The target was SJCHGC09766, an uncharacterized protein from the blood fluke Schistosoma japonicum. The sequence used may represent a single domain of it.

Target sequence: LDCRKLNEDCSKTVFSPCCDPLSCALSTAFNGKCKACLAGGYFCWRSDECCSGTCSWLKCTNPLTDIINKLTD

Starting minibinder, 86 residues: SNEEKERKLSPRERATVKERMRILREAHARMRREVEANPGSKHAKEKMELLRELREVISKEPETPLEEEEVMERGIELVLRIMDLN

Folding the sequences together gives this model.
Amino acid sequence: LDCRKLNEDCSKTVFSPCCDPLSCALSTAFNGKCKACLAGGYFCWRSDECCSGTCSWLKCTNPLTDIINKLTD
Amino acid sequence: SNEEKERKLSPRERATVKERMRILREAHARMRREVEANPGSKHAKEKMELLRELREVISKEPETPLEEEEVMERGIELVLRIMDLN
């Protein structure tokens, strides 16, 4: 089975995964589109999926929010 | 095809599933602790019912891609629904 390419339909299951290094940006629990990185609020398994570089409690953080939090402690 | 979803998971796929199940179990435990700490909070009863369903999902041991798809899709759906109740 071929991995899914940029903007192709995907899932976050072992069936229909995105080709590395793409990550599946879910629009529902069942389906999404492969993207280079996931924006804030998208479901994630790992931090390297996120554009921000941070997956916090199964959602990608917003890059601006993450920077603000680090500065303000 | 359905035949590809009914084969046994490969060793690599099994390792991925095991890690994802561990992640879901930790998320379940965290969310459950948060609701139990605030039982009078908005939607607490609904969240607890969804968490009960999530516990049943994460107790399963999928051995085929079909079983994994069912478990993961339901598990992700439940997590997202719990997070959206605010």

The site lay mostly in the target's loops, taking in Lys12 to Phe15, Ala29 and Phe30, Phe43 and Trp45, and Trp57 to Lys59. The binder met this largely hydrophobic surface with helices 2 and 4 and part of helix 1. All structures and outcomes came from computing and comparing predicted interfaces, and none was measured. Each variant was made by substitution in the best design so far.

## Variant 1: positions 23, 68, 80 and 83

When p.Ile23Trp, p.Glu68Gln, p.Leu80Tyr and p.Met83Tyr were computed together against the starting design, the outcome was negative for binding. On helix 2, Trp23 kept the contact with target Trp45 but traded Leu58 for Arg46. On helix 4, Gln68 kept the hydrogen bond to the backbone of target Val14 but lost Thr13. Both tyrosines added hydrogen bonds to the target backbone, Tyr80 at Leu26 and Phe43, and Tyr83 at Trp57 and Leu58. Extra hydrogen bonds thus did not ensure improvement, though no single substitution could be blamed. The set was dropped.

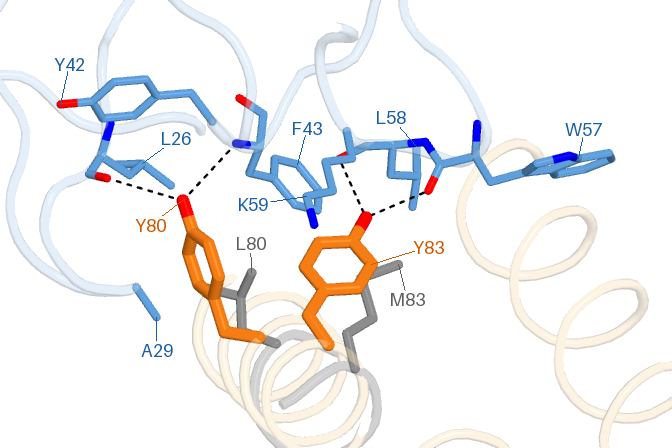
Substitutions p.Leu80Tyr and p.Met83Tyr, with old side chains gray, new ones orange, and target residues including Leu26, Phe43, Trp57 and Leu58 blue. These views use one predicted model apiece and draw its polar contacts as dashes; some don't hold up in repeat predictions, and the text doesn't count them.

## Variant 2: position 13

The substitution p.Glu13Arg was predicted to weaken affinity greatly and was discarded. This helix 2 residue still touched target Val14 and gained a hydrogen bond to its backbone. However, binder Glu4, Lys5 and Thr16 lost their contacts, and binder Arg20 came close to the like charge of target Arg46. Reversing the charge may have shifted how the binder sat.

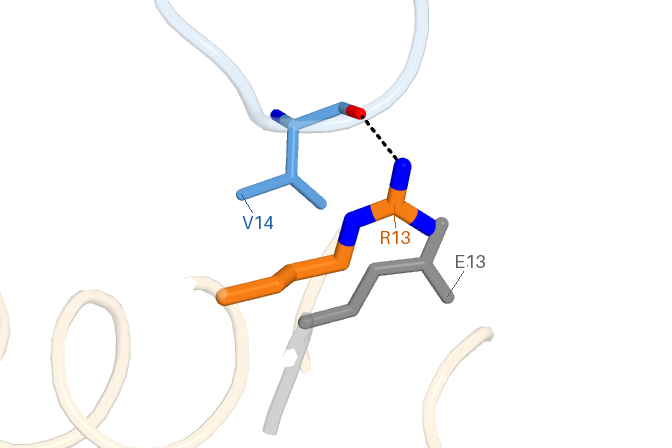
Substitution p.Glu13Arg beside target Val14.

## Variant 3: position 30

Against the starting design, p.Arg30Asp was about equivalent in modelled binding and was not kept. Arginine and aspartate both rested against target Trp57 from helix 2, suggesting that the sign of the charge mattered little there.

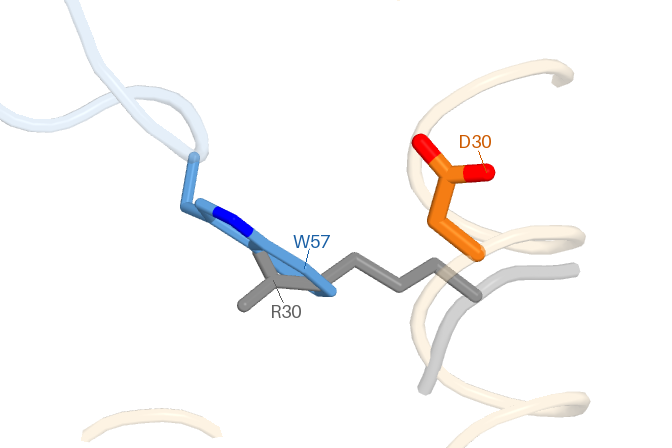
Substitution p.Arg30Asp beside target Trp57.

## Variant 4: position 30

For p.Arg30Trp, predicted binding was slightly up, and this became the best design so far. Tryptophan retained the contact with target Trp57, while binder Val79 gained one with target Leu58. A broad aromatic ring plausibly suited the target's indole a little better than either charged side chain had.

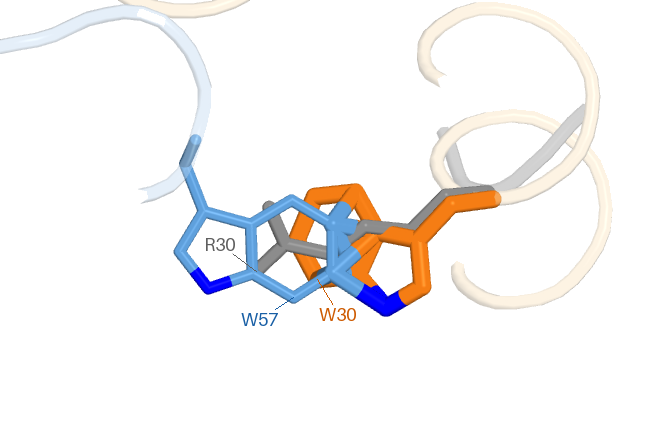
Substitution p.Arg30Trp beside target Trp57.

## Variant 5: position 80

The predicted outcome of p.Leu80Met was essentially no change in affinity. From helix 4, leucine had touched target Ala29 and Phe43, whereas methionine reached only Ala29. Binder Val79 picked up target Phe43, and binder Glu19 formed a salt bridge with target Arg46, perhaps offsetting the loss. Leucine stayed.

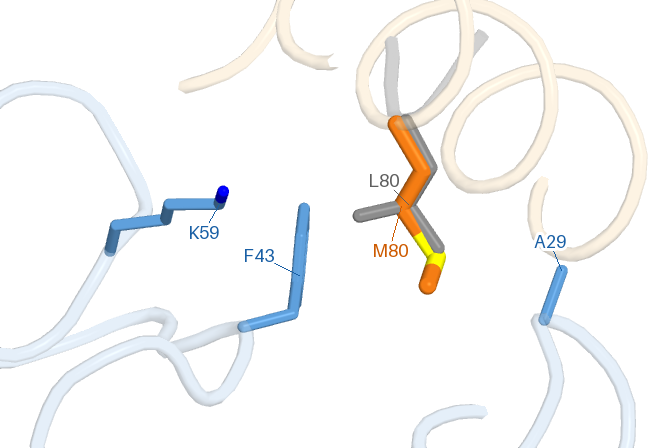
Substitution p.Leu80Met with target Ala29, Phe43 and Lys59.

## Variant 6: position 13

With p.Glu13Trp, the binder's computed affinity fell. The larger side chain kept target Val14 and extended to Pro17. Other contacts appeared, but binder Glu4 lost target Phe15. Covering more hydrophobic surface was apparently not enough, and glutamate was retained.

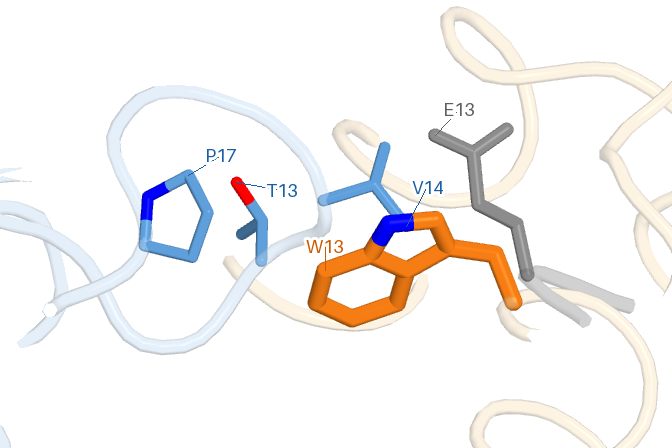
Substitution p.Glu13Trp with target Thr13, Val14 and Pro17.

## Variant 7: position 13

Computed against the best design so far, p.Glu13Ile was negative for binding and was set aside. Isoleucine lay against target Val14 as glutamate had, a seemingly natural hydrophobic pairing. Yet binder Glu4 and Lys5 both left target Phe15, and binder Arg20 again approached target Arg46. The cost may have arisen away from the substituted residue.

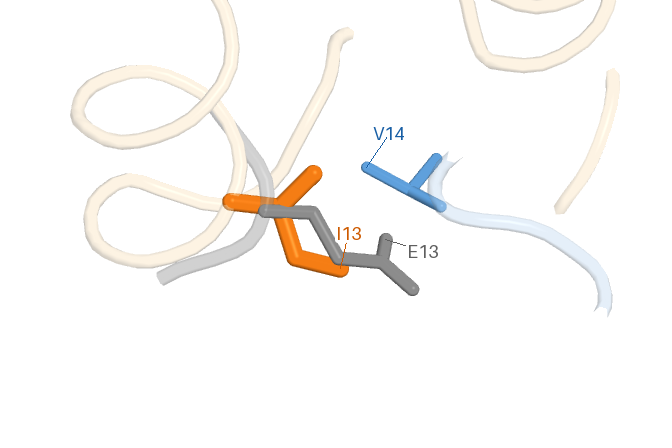
Substitution p.Glu13Ile beside target Val14.

## Variant 8: position 83

The substitution p.Met83Glu left predicted affinity about as it was and was not adopted. On helix 4, methionine had leaned on target Lys59, and glutamate made a salt bridge with it instead. Such pairs often yield little, because both charges must give up some favorable contact with water.

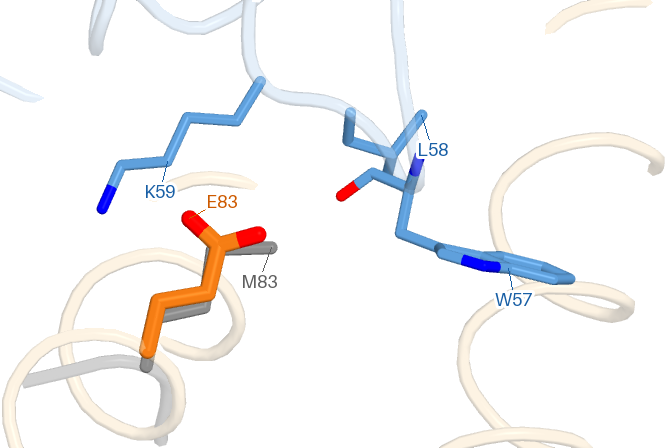
Substitution p.Met83Glu with target Trp57, Leu58 and Lys59.

## Variant 9: position 20

Compared with the best design so far, p.Arg20Trp gave far weaker modelled binding. Arginine, on helix 2, had lain against target Trp45 and hydrogen-bonded to the backbone of target Lys12. Tryptophan touched both, plus Thr13 and Val14, but lost the hydrogen bond. Binder Ala27 and Val79 also parted from target Leu58. Arginine, which was kept, probably supplied an anchor that the rigid ring could not reproduce.

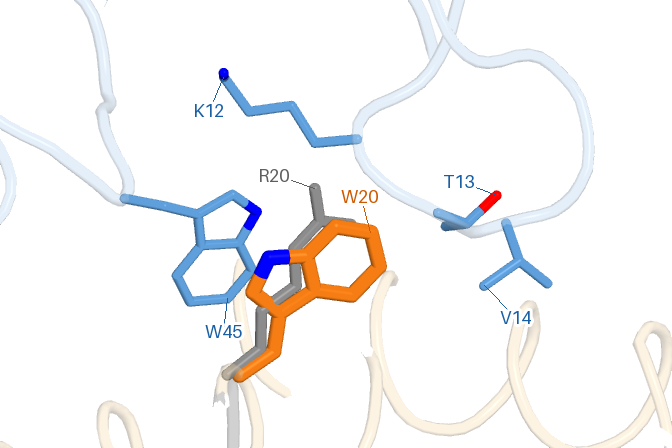
Substitution p.Arg20Trp with target Lys12, Thr13, Val14 and Trp45.

## Variant 10: positions 23, 30, 80 and 83

For p.Ile23Met, p.Trp30Val, p.Leu80Tyr and p.Met83Val together, predicted binding was sharply down, and none was carried forward. The original residues on helices 2 and 4 had covered target Ala29, Phe43, Trp45 and Trp57 to Lys59. The altered binder could not be placed reliably on the target, so its contacts could not explain the result.

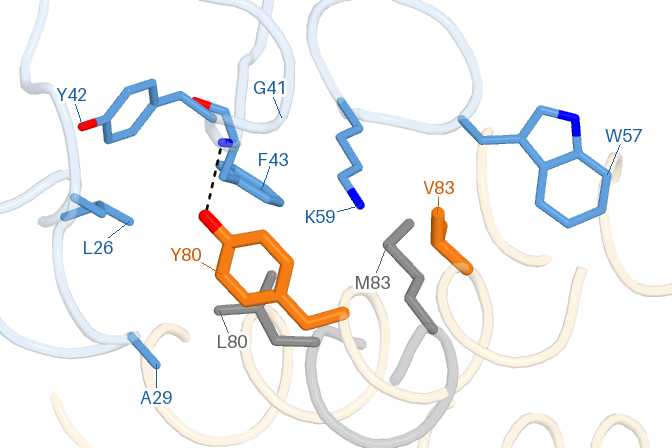
Substitutions p.Leu80Tyr and p.Met83Val with target residues including Ala29, Phe43, Trp57 and Lys59.

## Variant 11: position 13

For p.Glu13Leu, the prediction was a loss of affinity, so glutamate stayed. Leucine only grazed target Val14, and target Phe15 exchanged binder Glu4 and Lys5 for helix 4 residues. Every replacement of Glu13 had removed a negative charge and disturbed helix 1 contacts, suggesting that glutamate helped orient the binder.

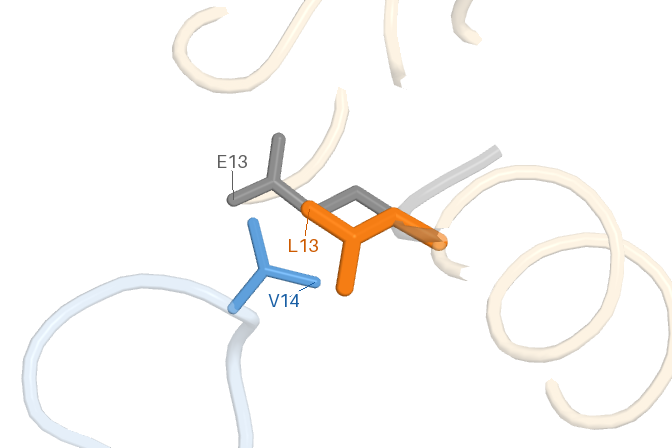
Substitution p.Glu13Leu beside target Val14.

## Variant 12: positions 27, 65, 73 and 83

With p.Ala27Val, p.Pro65Tyr, p.Glu73Asp and p.Met83Asn, expected affinity rose, and all four joined Trp30 in the best design so far. On helix 2, Val27 reached target Trp57 as well as Leu58, which alanine had already touched. On helix 4, proline had scarcely met target Val14, whereas Tyr65 lay against Leu1, Val14 and Phe15. Binder Asp73 preserved the contact with target Phe30, while Asn83 lost target Lys59 and had no consistent partner. Fuller hydrophobic contact from positions 27 and 65 was a plausible explanation, but no substitution was tested alone.

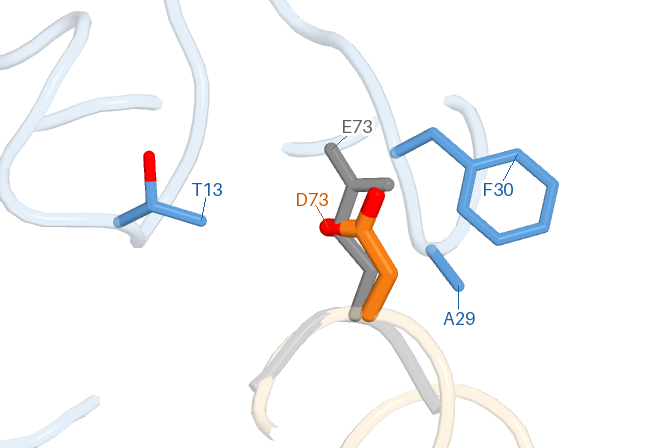
Substitution p.Glu73Asp with target Thr13, Ala29 and Phe30.

## Variant 13: position 14

Computed against the best design so far, p.Arg14Lys was roughly flat for binding and was not kept. Neither side chain at this helix 2 position made lasting contact with the target, and the charge was conserved, which probably explained the indifference.

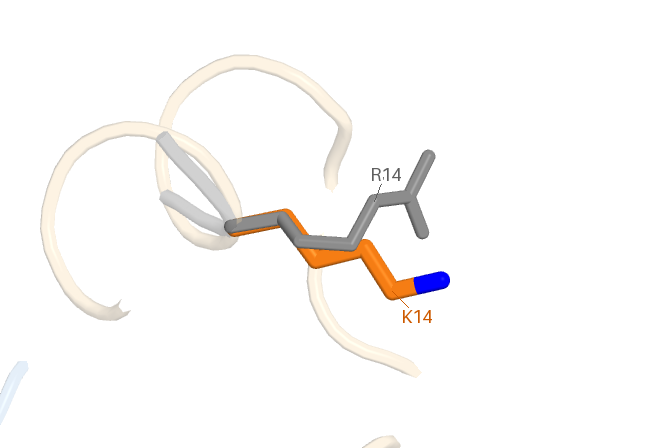
Substitution p.Arg14Lys, with no target residue near enough to be drawn.

## Variant 14: position 80

In this newer background, p.Leu80Met was predicted to improve affinity slightly and was kept. Leucine by now touched only target Ala29, as did methionine, so the contacts did not explain the gain. Unlike in variant 5, there was no contact with target Phe43 to give up, which may be why the same substitution fared differently.

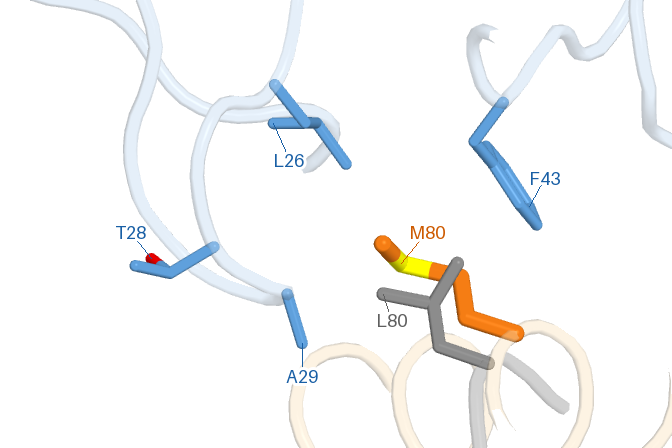
Substitution p.Leu80Met with target Leu26, Thr28, Ala29 and Phe43.

## The overall best design

Final sequence: SNEEKERKLSPRERATVKERMRILREVHAWMRREVEANPGSKHAKEKMELLRELREVISKEPETYLEEEEVMDRGIELVMRINDLN

Variant 14 was the overall best, carrying p.Ala27Val, p.Arg30Trp, p.Pro65Tyr, p.Glu73Asp, p.Leu80Met and p.Met83Asn. Its predicted binding was far better than that of the starting design, and its interface was modelled with confidence. In this model, binder Asn83 touched target Lys59 and hydrogen-bonded to the backbone of target Trp57.

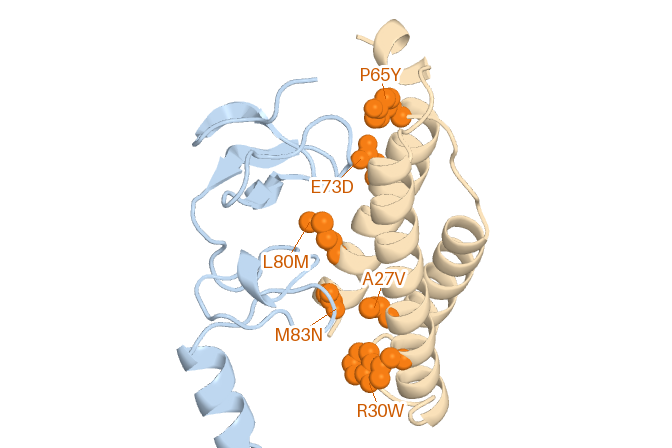
The final complex, with the target pale blue, the binder pale orange, and side chains that differ from the start as orange spheres.

## What the target wanted

The predictions favored a hydrophobic face held by polar anchors. Binder Ile23, Leu24, Met72 and Ile76 gathered around target Trp45, although none was varied alone. Binder Arg20 and Glu68 hydrogen-bonded to the target backbone at Lys12 and Val14, respectively. Around this center, the models slightly preferred tryptophan at binder position 30, against target Trp57, and, depending on background, methionine at 80, against target Ala29. Valine at binder position 27 and tyrosine at 65 were favored as part of a group.

The predictions argued against putting a positive or hydrophobic side chain in place of binder Glu13, or a bulky aromatic in place of Arg20. They also disfavored both combinations that replaced binder Ile23 and put tyrosine at 80. A salt bridge to target Lys59 brought no computed benefit, and added contacts often failed to help when established ones were lost.